Scientist: How does this nanobody sit on its target, a PepSY domain-containing protein from Roseobacteraceae? Both chains are numbered sequentially, without an antibody scheme.

Target: MSKLLLSTAAVLMLAAPAFAEDMKCNVPDQTTWMSQEDLTTMYVEQGYEVKNIKIDEGCYEIYGIDANGERVEIYVDPVTGIPVDAMSEESSDS

Starting nanobody: QVQLQESGGGLVQPGGSLRLSCAASGTISNIPGIGWYRQAPGKERELVASIIYKDRLEYAESVEGRFTISRDNVKNTLYLQMNSLKPEDTAMYYCRDEFTKSWGQGTQVTVSS

This is the structural model for those sequences.
Amino acid sequence: MSKLLLSTAAVLMLAAPAFAEDMKCNVPDQTTWMSQEDLTTMYVEQGYEVKNIKIDEGCYEIYGIDANGERVEIYVDPVTGIPVDAMSEESSDS
Amino acid sequence: QVQLQESGGGLVQPGGSLRLSCAASGTISNIPGIGWYRQAPGKERELVASIIYKDRLEYAESVEGRFTISRDNVKNTLYLQMNSLKPEDTAMYYCRDEFTKSWGQGTQVTVSS
């Protein structure tokens, strides 16, 4: 009933960007980002094998093998290349 | 895992200076992000300064111009030179390997007359 009044208008698509506020990283100007080449070099120097780098949730996301030989998917700050902790307060109970 | 040990904290008057040291068990120049955090009583830890990949320096706005982060690859030590200290700089200061998320044990800095 009430859904027909709002969902039929094209206006809602202009409000869709509200989901962007859930992103792990919030650095929208990509010209400030590390190059993927530098990011790869950085992680290889730490003993990682980098398989792929994607952009997801406003971050770089690294797919690869860590220094212990374990498969990993790491969100990293695209400006600094540092792994992003979740905004979970570092498990504030711990 | 790199072990980190801070030293150099103490009691100092407003306007004074201190130099904090962080000794690392591994090779400090190989750490792509290393820095100083601080935590005042009842507050969350906050970034103070860091050296990140390719020696790019980051500073909290509240300390920029007063604090200088540096590292000595020969002594394998990270430093924080703190000048023009204010009472609001009073906190436990921690060295952190940003990449592995490892913390030191902390050194207390108290700025009081």
């Amino acid at each position: 009933m009430s859904k027909l009044l709002l969902s039929t208008a094209a206006v809602l698509m202009l409000a869709a960007p509200a989901f962007a506020e859930d992103m792990k990283c919030n650095v929208p100007d990509q010209t400030t980002w590390m190059s993927q080449e530098d990011l790869t070099t950085m992680y290889v120097e730490q003993g990682y094998e980098v398989k792929n780098i994607k952009i997801d949730e406003g971050c770089y996301e690294i797919y690869g093998i860590d220094a212990n030989g374990e498969r990993v998917e790491i969100y990293v700050d695209p400006v600094t290349g540092i792994p992003v902790d979740a905004m979970s307060e570092e498990s504030s109970d711990s | 895992q790199v072990q980190l040990q801070e030293s150099g904290g103490g009691l100092v008057q407003p306007g004074g200076s201190l130099r904090l040291s962080c000794a690392a068990s591994g090779t400090i120049s190989n750490i792509p992000g290393i820095g100083w955090y601080r935590q005042a009583p009842g507050k969350e830890r906050e970034l103070v300064a860091s050296i990140i990949y390719k020696d790019r320096l980051e500073y909290a706005e509240s300390v920029e111009g007063r604090f200088t982060i540096s590292r000595d690859n020969v002594k394998n030590t990270l430093y924080l030179q703190m000048n023009s200290l204010k009472p609001e700089d009073t906190a436990m200061y921690y060295c952190r390997d940003e990449f592995t998320k490892s913390w030191g044990q902390g050194t207390q800095v108290t700025v009081s007359s």

Colleague: Every structure and binding outcome here is computed, and nothing is measured. The nanobody covers a helix and neighbouring loops. In CDR1, the N30 backbone hydrogen-bonds to target Q46, and P32 rests on M42 and Q46. In CDR2, I52 meets target T80, Y53 lies across M34, D38 and M42, K54 forms a salt bridge with D38, and R56 hydrogen-bonds to the V79 backbone.

In CDR3, F99 nestles among target M42, Y43, Q46, Y48 and P83, while E98 touches I82. Binder R96 pairs with target D85, and binder K101 lies against P83 and D85, hydrogen-bonding to the P83 backbone. This design is the first reference, and each round mutates the best nanobody so far.

Scientist: What does K54V do in CDR2?

Colleague: It is a predicted loss. Lysine offers a positive charge to target D38, whereas the short, neutral valine finds no steady partner. Losing that salt bridge is the likely cost, and the reference keeps K54.

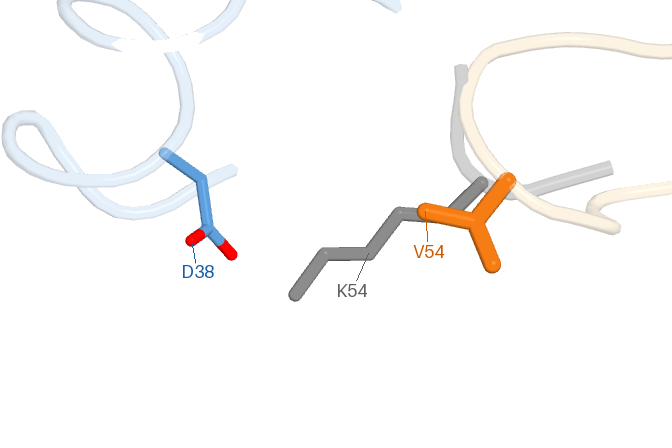
K54V is shown near target D38, with the old side chain gray, the new one orange and target residues blue. Dashes in these pictures mark polar contacts in a single prediction; the discussion ignores those that don't recur across predictions.

Scientist: What about G33L+K101I, in CDR1 and CDR3?

Colleague: The pair comes out far behind in the prediction, with no reliable pose. In the reference, G33 grazes target I82, and K101 contacts P83 and D85. Leucine may crowd a tight spot, and isoleucine removes a charge beside an acidic residue, but their effects can't be separated.

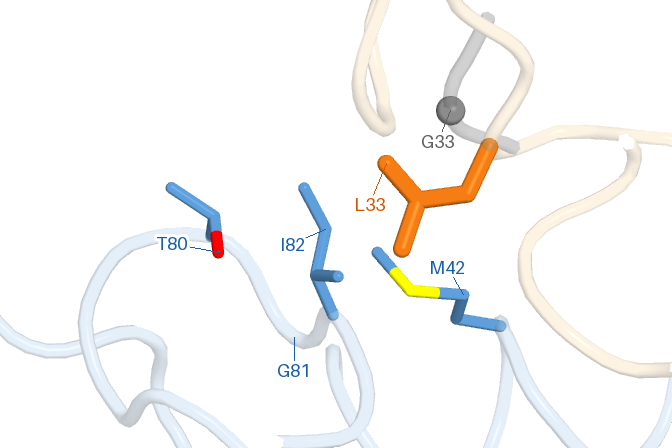
G33L is shown with target M42, T80, G81 and I82.

Scientist: And G33A+I52F?

Colleague: That is a predicted gain, and it becomes the reference. Alanine's methyl group settles against target I82, which glycine only brushes. F52 keeps the T80 contact and also reaches I82, although binder K101 no longer lies against D85. Fuller cover of the hydrophobic I82 plausibly helps, but neither mutation can take the credit alone.

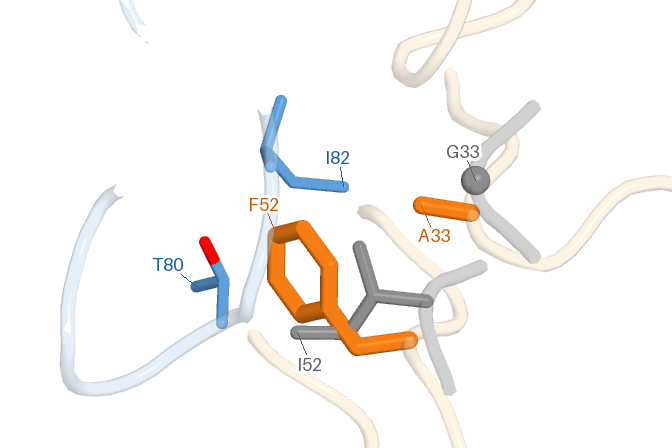
G33A+I52F is shown with target T80 and I82.

Scientist: How does P32N+F99L fare?

Colleague: It is expected to hurt badly, and the nanobody has no convincing placement. Both original residues lean on target M42 and Q46, with F99 also meeting Y43 and P83. Asparagine replaces a rigid, nonpolar ring with a polar group, and leucine offers less surface than phenylalanine. Either could undermine the patch, so the reference stands.

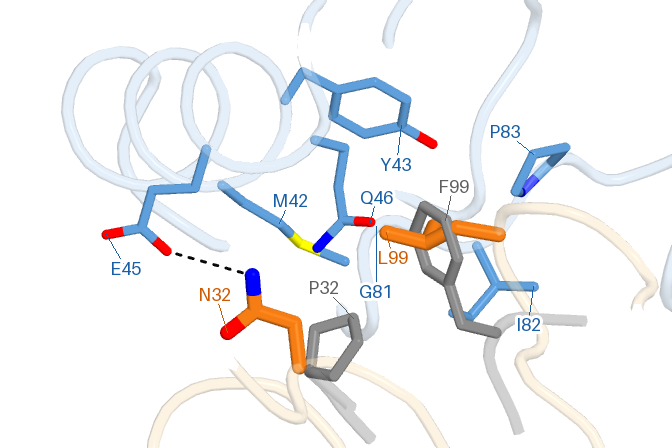
P32N+F99L is shown with target M42, Y43, Q46, I82 and P83.

Scientist: What happens with F52W+R56K, both in CDR2?

Colleague: The predicted effect is negative, so neither is kept. Tryptophan covers target T80 and I82, as phenylalanine does, and its extra bulk finds no new partner. R56 only skims V79 and T80 in this reference, and lysine has no lasting contact despite keeping the charge. Either change could be responsible.

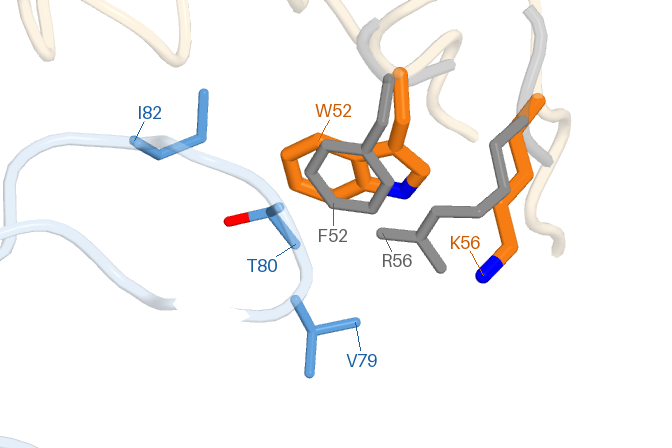
F52W+R56K is shown with target V79, T80 and I82.

Scientist: And K54E+R56N in the same loop?

Colleague: A large predicted loss, with no dependable pose. Glutamate puts a negative charge where K54 pairs with target D38, and asparagine removes the positive charge near V79 and T80. The target is rich in acidic residues, so less favourable electrostatics is a reasonable inference.

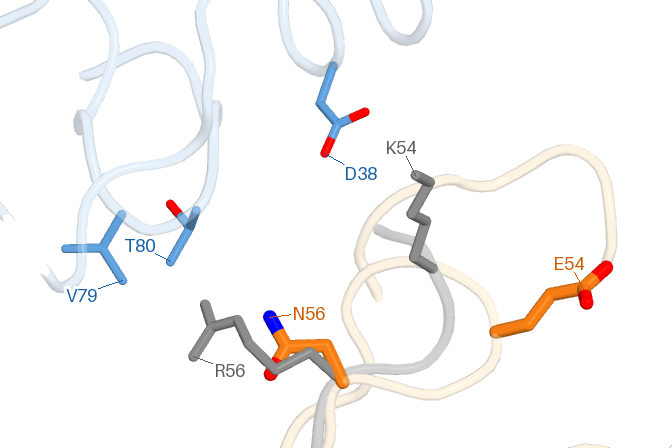
K54E+R56N is laid onto the reference's pose, with target D38, V79 and T80.

Scientist: What does R56Q do by itself?

Colleague: It is predicted to be very harmful. Arginine's light touch on target V79 and T80 gives way to no steady contact, which seems too little to explain the result. Its charge may matter at longer range, or it may support the shape of CDR2. R56 stays.

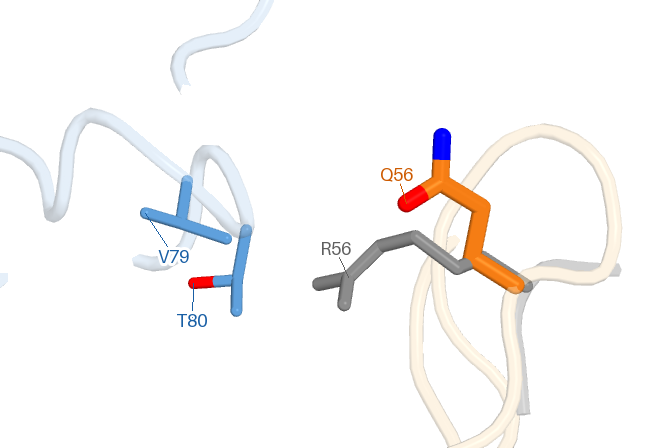
R56Q is shown with target V79 and T80.

Scientist: How about F52W+F99H?

Colleague: That comes out well behind in the prediction, without a trustworthy pose. F52 normally covers target T80 and I82, while F99 sits among M42, Y43, Q46 and P83. Histidine is smaller and more polar, which may suit that largely hydrophobic patch poorly. Tryptophan also appears in an earlier losing pair, though, so it may share the blame.

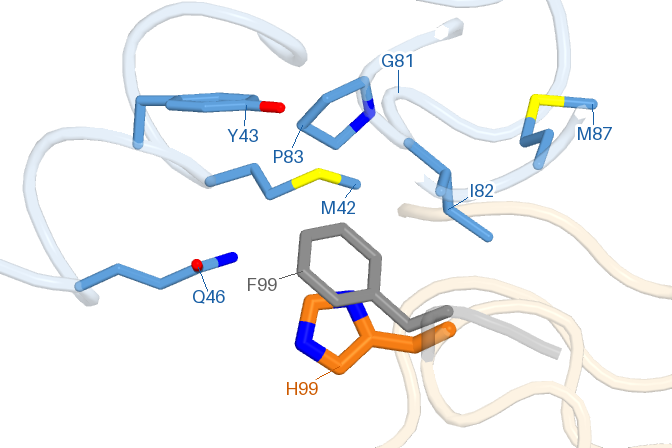
F99H is shown with target M42, Y43, Q46, I82 and P83.

Scientist: What is the effect of N30S+Y53F, in CDR1 and CDR2?

Colleague: It is predicted to be harmless, with no clear benefit, so the reference is unchanged. Position 30 bonds to target Q46 through its backbone, which serine does equally well. F53 keeps tyrosine's contacts with M34, D38 and M42 and adds T41. The ring seems to do the work there, with the hydroxyl dispensable.

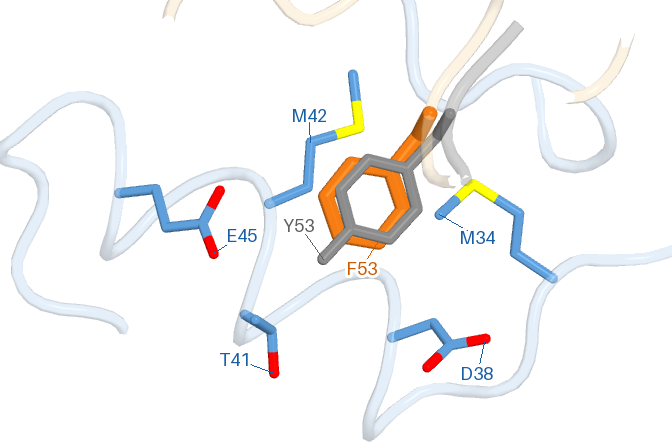
Y53F is shown with target M34, D38, T41 and M42.

Scientist: And R56E?

Colleague: The predicted effect is strongly negative. Glutamate loses arginine's faint contact with target V79 and T80, and although binder K101 returns to D85, that does not compensate. Together with the glutamine result, this suggests a preference for positive charge at 56, though the contacts alone don't show why.

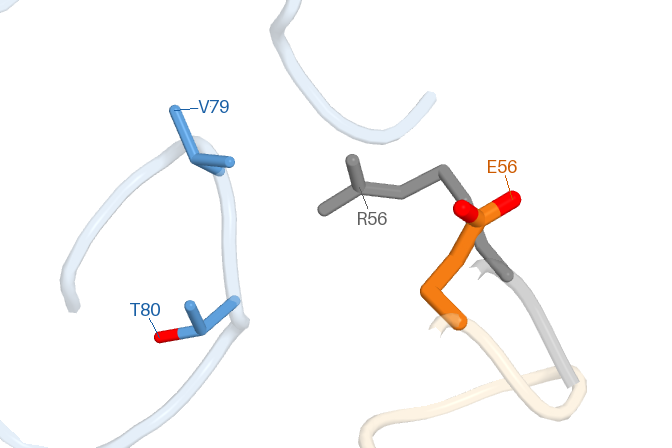
R56E is shown with target V79 and T80.

Scientist: What comes of K54F+E98D, in CDR2 and CDR3?

Colleague: It is expected to hurt considerably, and no credible pose emerges. Phenylalanine cannot reproduce the K54 salt bridge to target D38. Aspartate keeps the charge of E98 but shortens a side chain that only just reaches I82. The missing bridge fits the valine result, but E98D may contribute too.

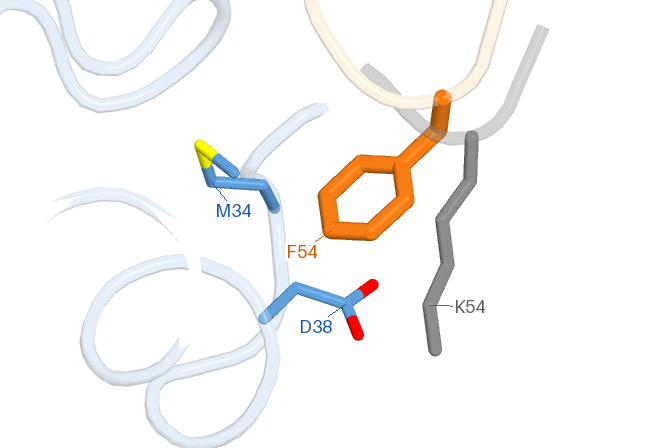
K54F is shown with target M34 and D38.

Scientist: What about K54R+E98W at those same positions?

Colleague: The prediction puts it far behind, again with the placement unresolved. Arginine could in principle pair with target D38, though its geometry differs from lysine's. Tryptophan brings a bulky ring where E98 just brushes I82. Keeping a positive charge at 54 is not enough here, but the pair doesn't reveal which mutation is at fault.

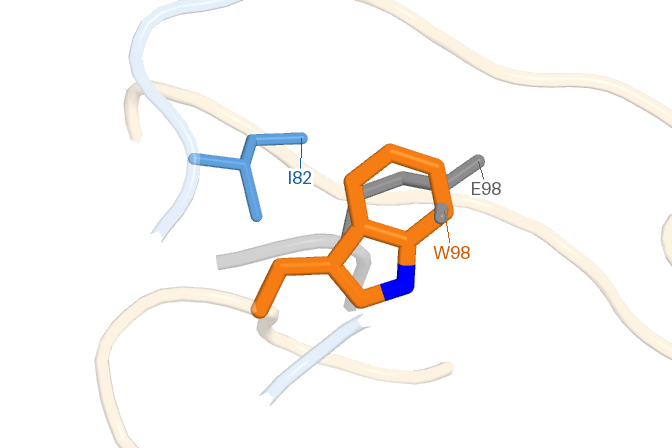
E98W is shown with target I82.

Scientist: What does T100W do in CDR3?

Colleague: It is predicted to be helpful, and joins G33A+I52F in the reference. Threonine makes only glancing contact with target M87, whereas tryptophan hydrogen-bonds to Q46 and lies against Y48. Its indole offers both a broad aromatic face and a hydrogen-bond donor, which seems to suit these neighbours. As a lone mutation, it earns the credit.

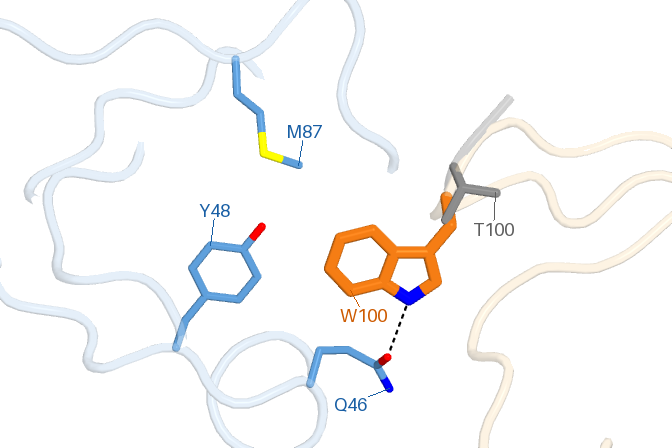
T100W is shown with target Q46, Y48 and M87.

Scientist: And F99P, next door?

Colleague: A heavy predicted loss, leaving no reliable pose. F99 in this reference touches target M42, Y43, Q46, Y48 and P83. Proline cannot fill the same space, and it constrains the backbone, so it may both empty the patch and distort CDR3. F99 is retained.

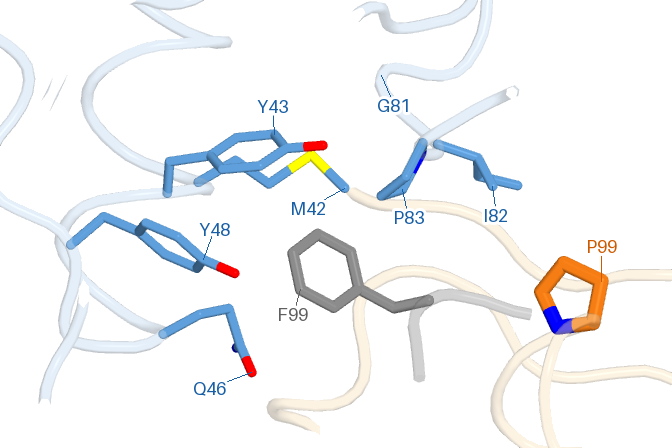
F99P is laid onto the reference's pose, with target M42, Y43, Q46, Y48 and P83.

Scientist: How does A33G+F52Y compare?

Colleague: It comes out ahead in the prediction and becomes the reference, with W100 carried along. Restoring glycine leaves position 33 scarcely touching target I82. Y52 covers T80 and I82 as phenylalanine does, and binder F99 now reaches I82 too. The tyrosine hydroxyl has no evident bonding partner, so the contacts explain little beyond a possible resettling around I82. Alanine, at least, is unnecessary alongside Y52.

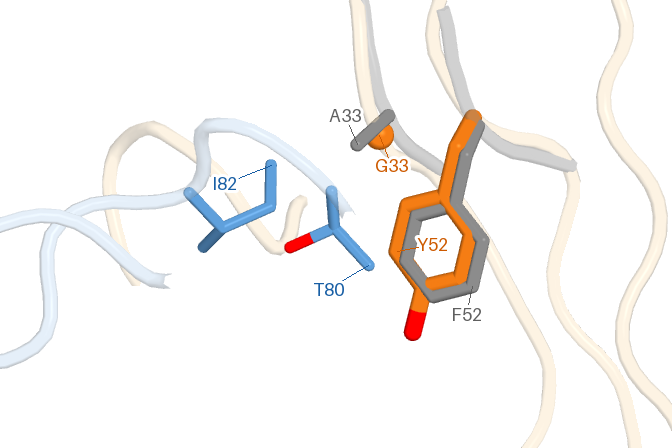
A33G+F52Y is shown with target T80 and I82.

Scientist: What happens with Y52N+F99L?

Colleague: The pair is predicted to be severely harmful, with no convincing pose. It removes the ring over target T80 and I82 along with the ring among M42, Y43, Q46, Y48, I82 and P83. Smaller side chains probably leave both patches poorly covered, though their shares are unknown. The reference stands.

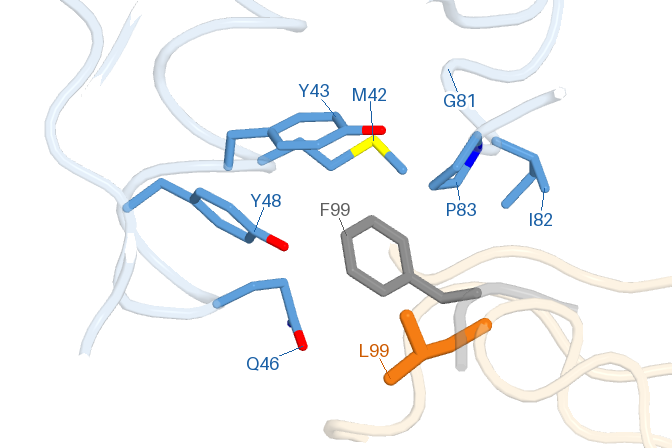
Y52N+F99L is laid onto the reference's pose, with target M42, Y43, Q46, Y48, I82 and P83.

Scientist: Which design is best overall?

Colleague: The one carrying I52Y+T100W relative to the start, with glycine back at 33. It is a large predicted gain over the starting nanobody, although confidence in its modelled interface is only moderate.

Final nanobody: QVQLQESGGGLVQPGGSLRLSCAASGTISNIPGIGWYRQAPGKERELVASIYYKDRLEYAESVEGRFTISRDNVKNTLYLQMNSLKPEDTAMYYCRDEFWKSWGQGTQVTVSS

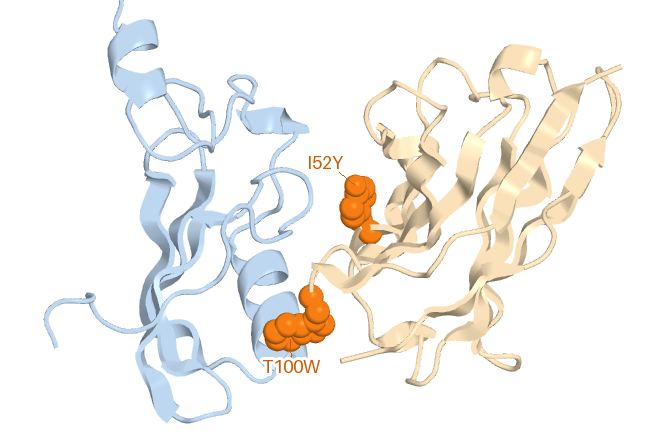
The whole final complex is shown, with the target pale blue, the binder pale orange and the side chains that differ from the start as orange spheres.

Scientist: So what does this target want from a binder?

Colleague: The predictions favor aromatic cover of its helix and adjoining loops, supported by positive charge in CDR2. Binder F99 is central, filling the patch around target M42, Y43 and P83, with W100 beside it engaging Q46 and Y48. Position 52 does best as tyrosine over T80 and I82, with a small residue at 33. Position 53 accepts tyrosine or phenylalanine against M34, D38 and M42.

They also favor K54 opposite target D38, and R56 despite its sparse contacts. Position 30 works through its backbone and appears to tolerate serine. Binder P32, E98 and K101 are sensible to keep, though they change only in pairs.

The clearest things to avoid are losing the salt bridge at 54, glutamine or glutamate at 56, and proline at 99. Leucine or histidine at 99, leucine at 33, and tryptophan at 52 or 98 appear only in losing pairs, so the predictions argue against them less firmly.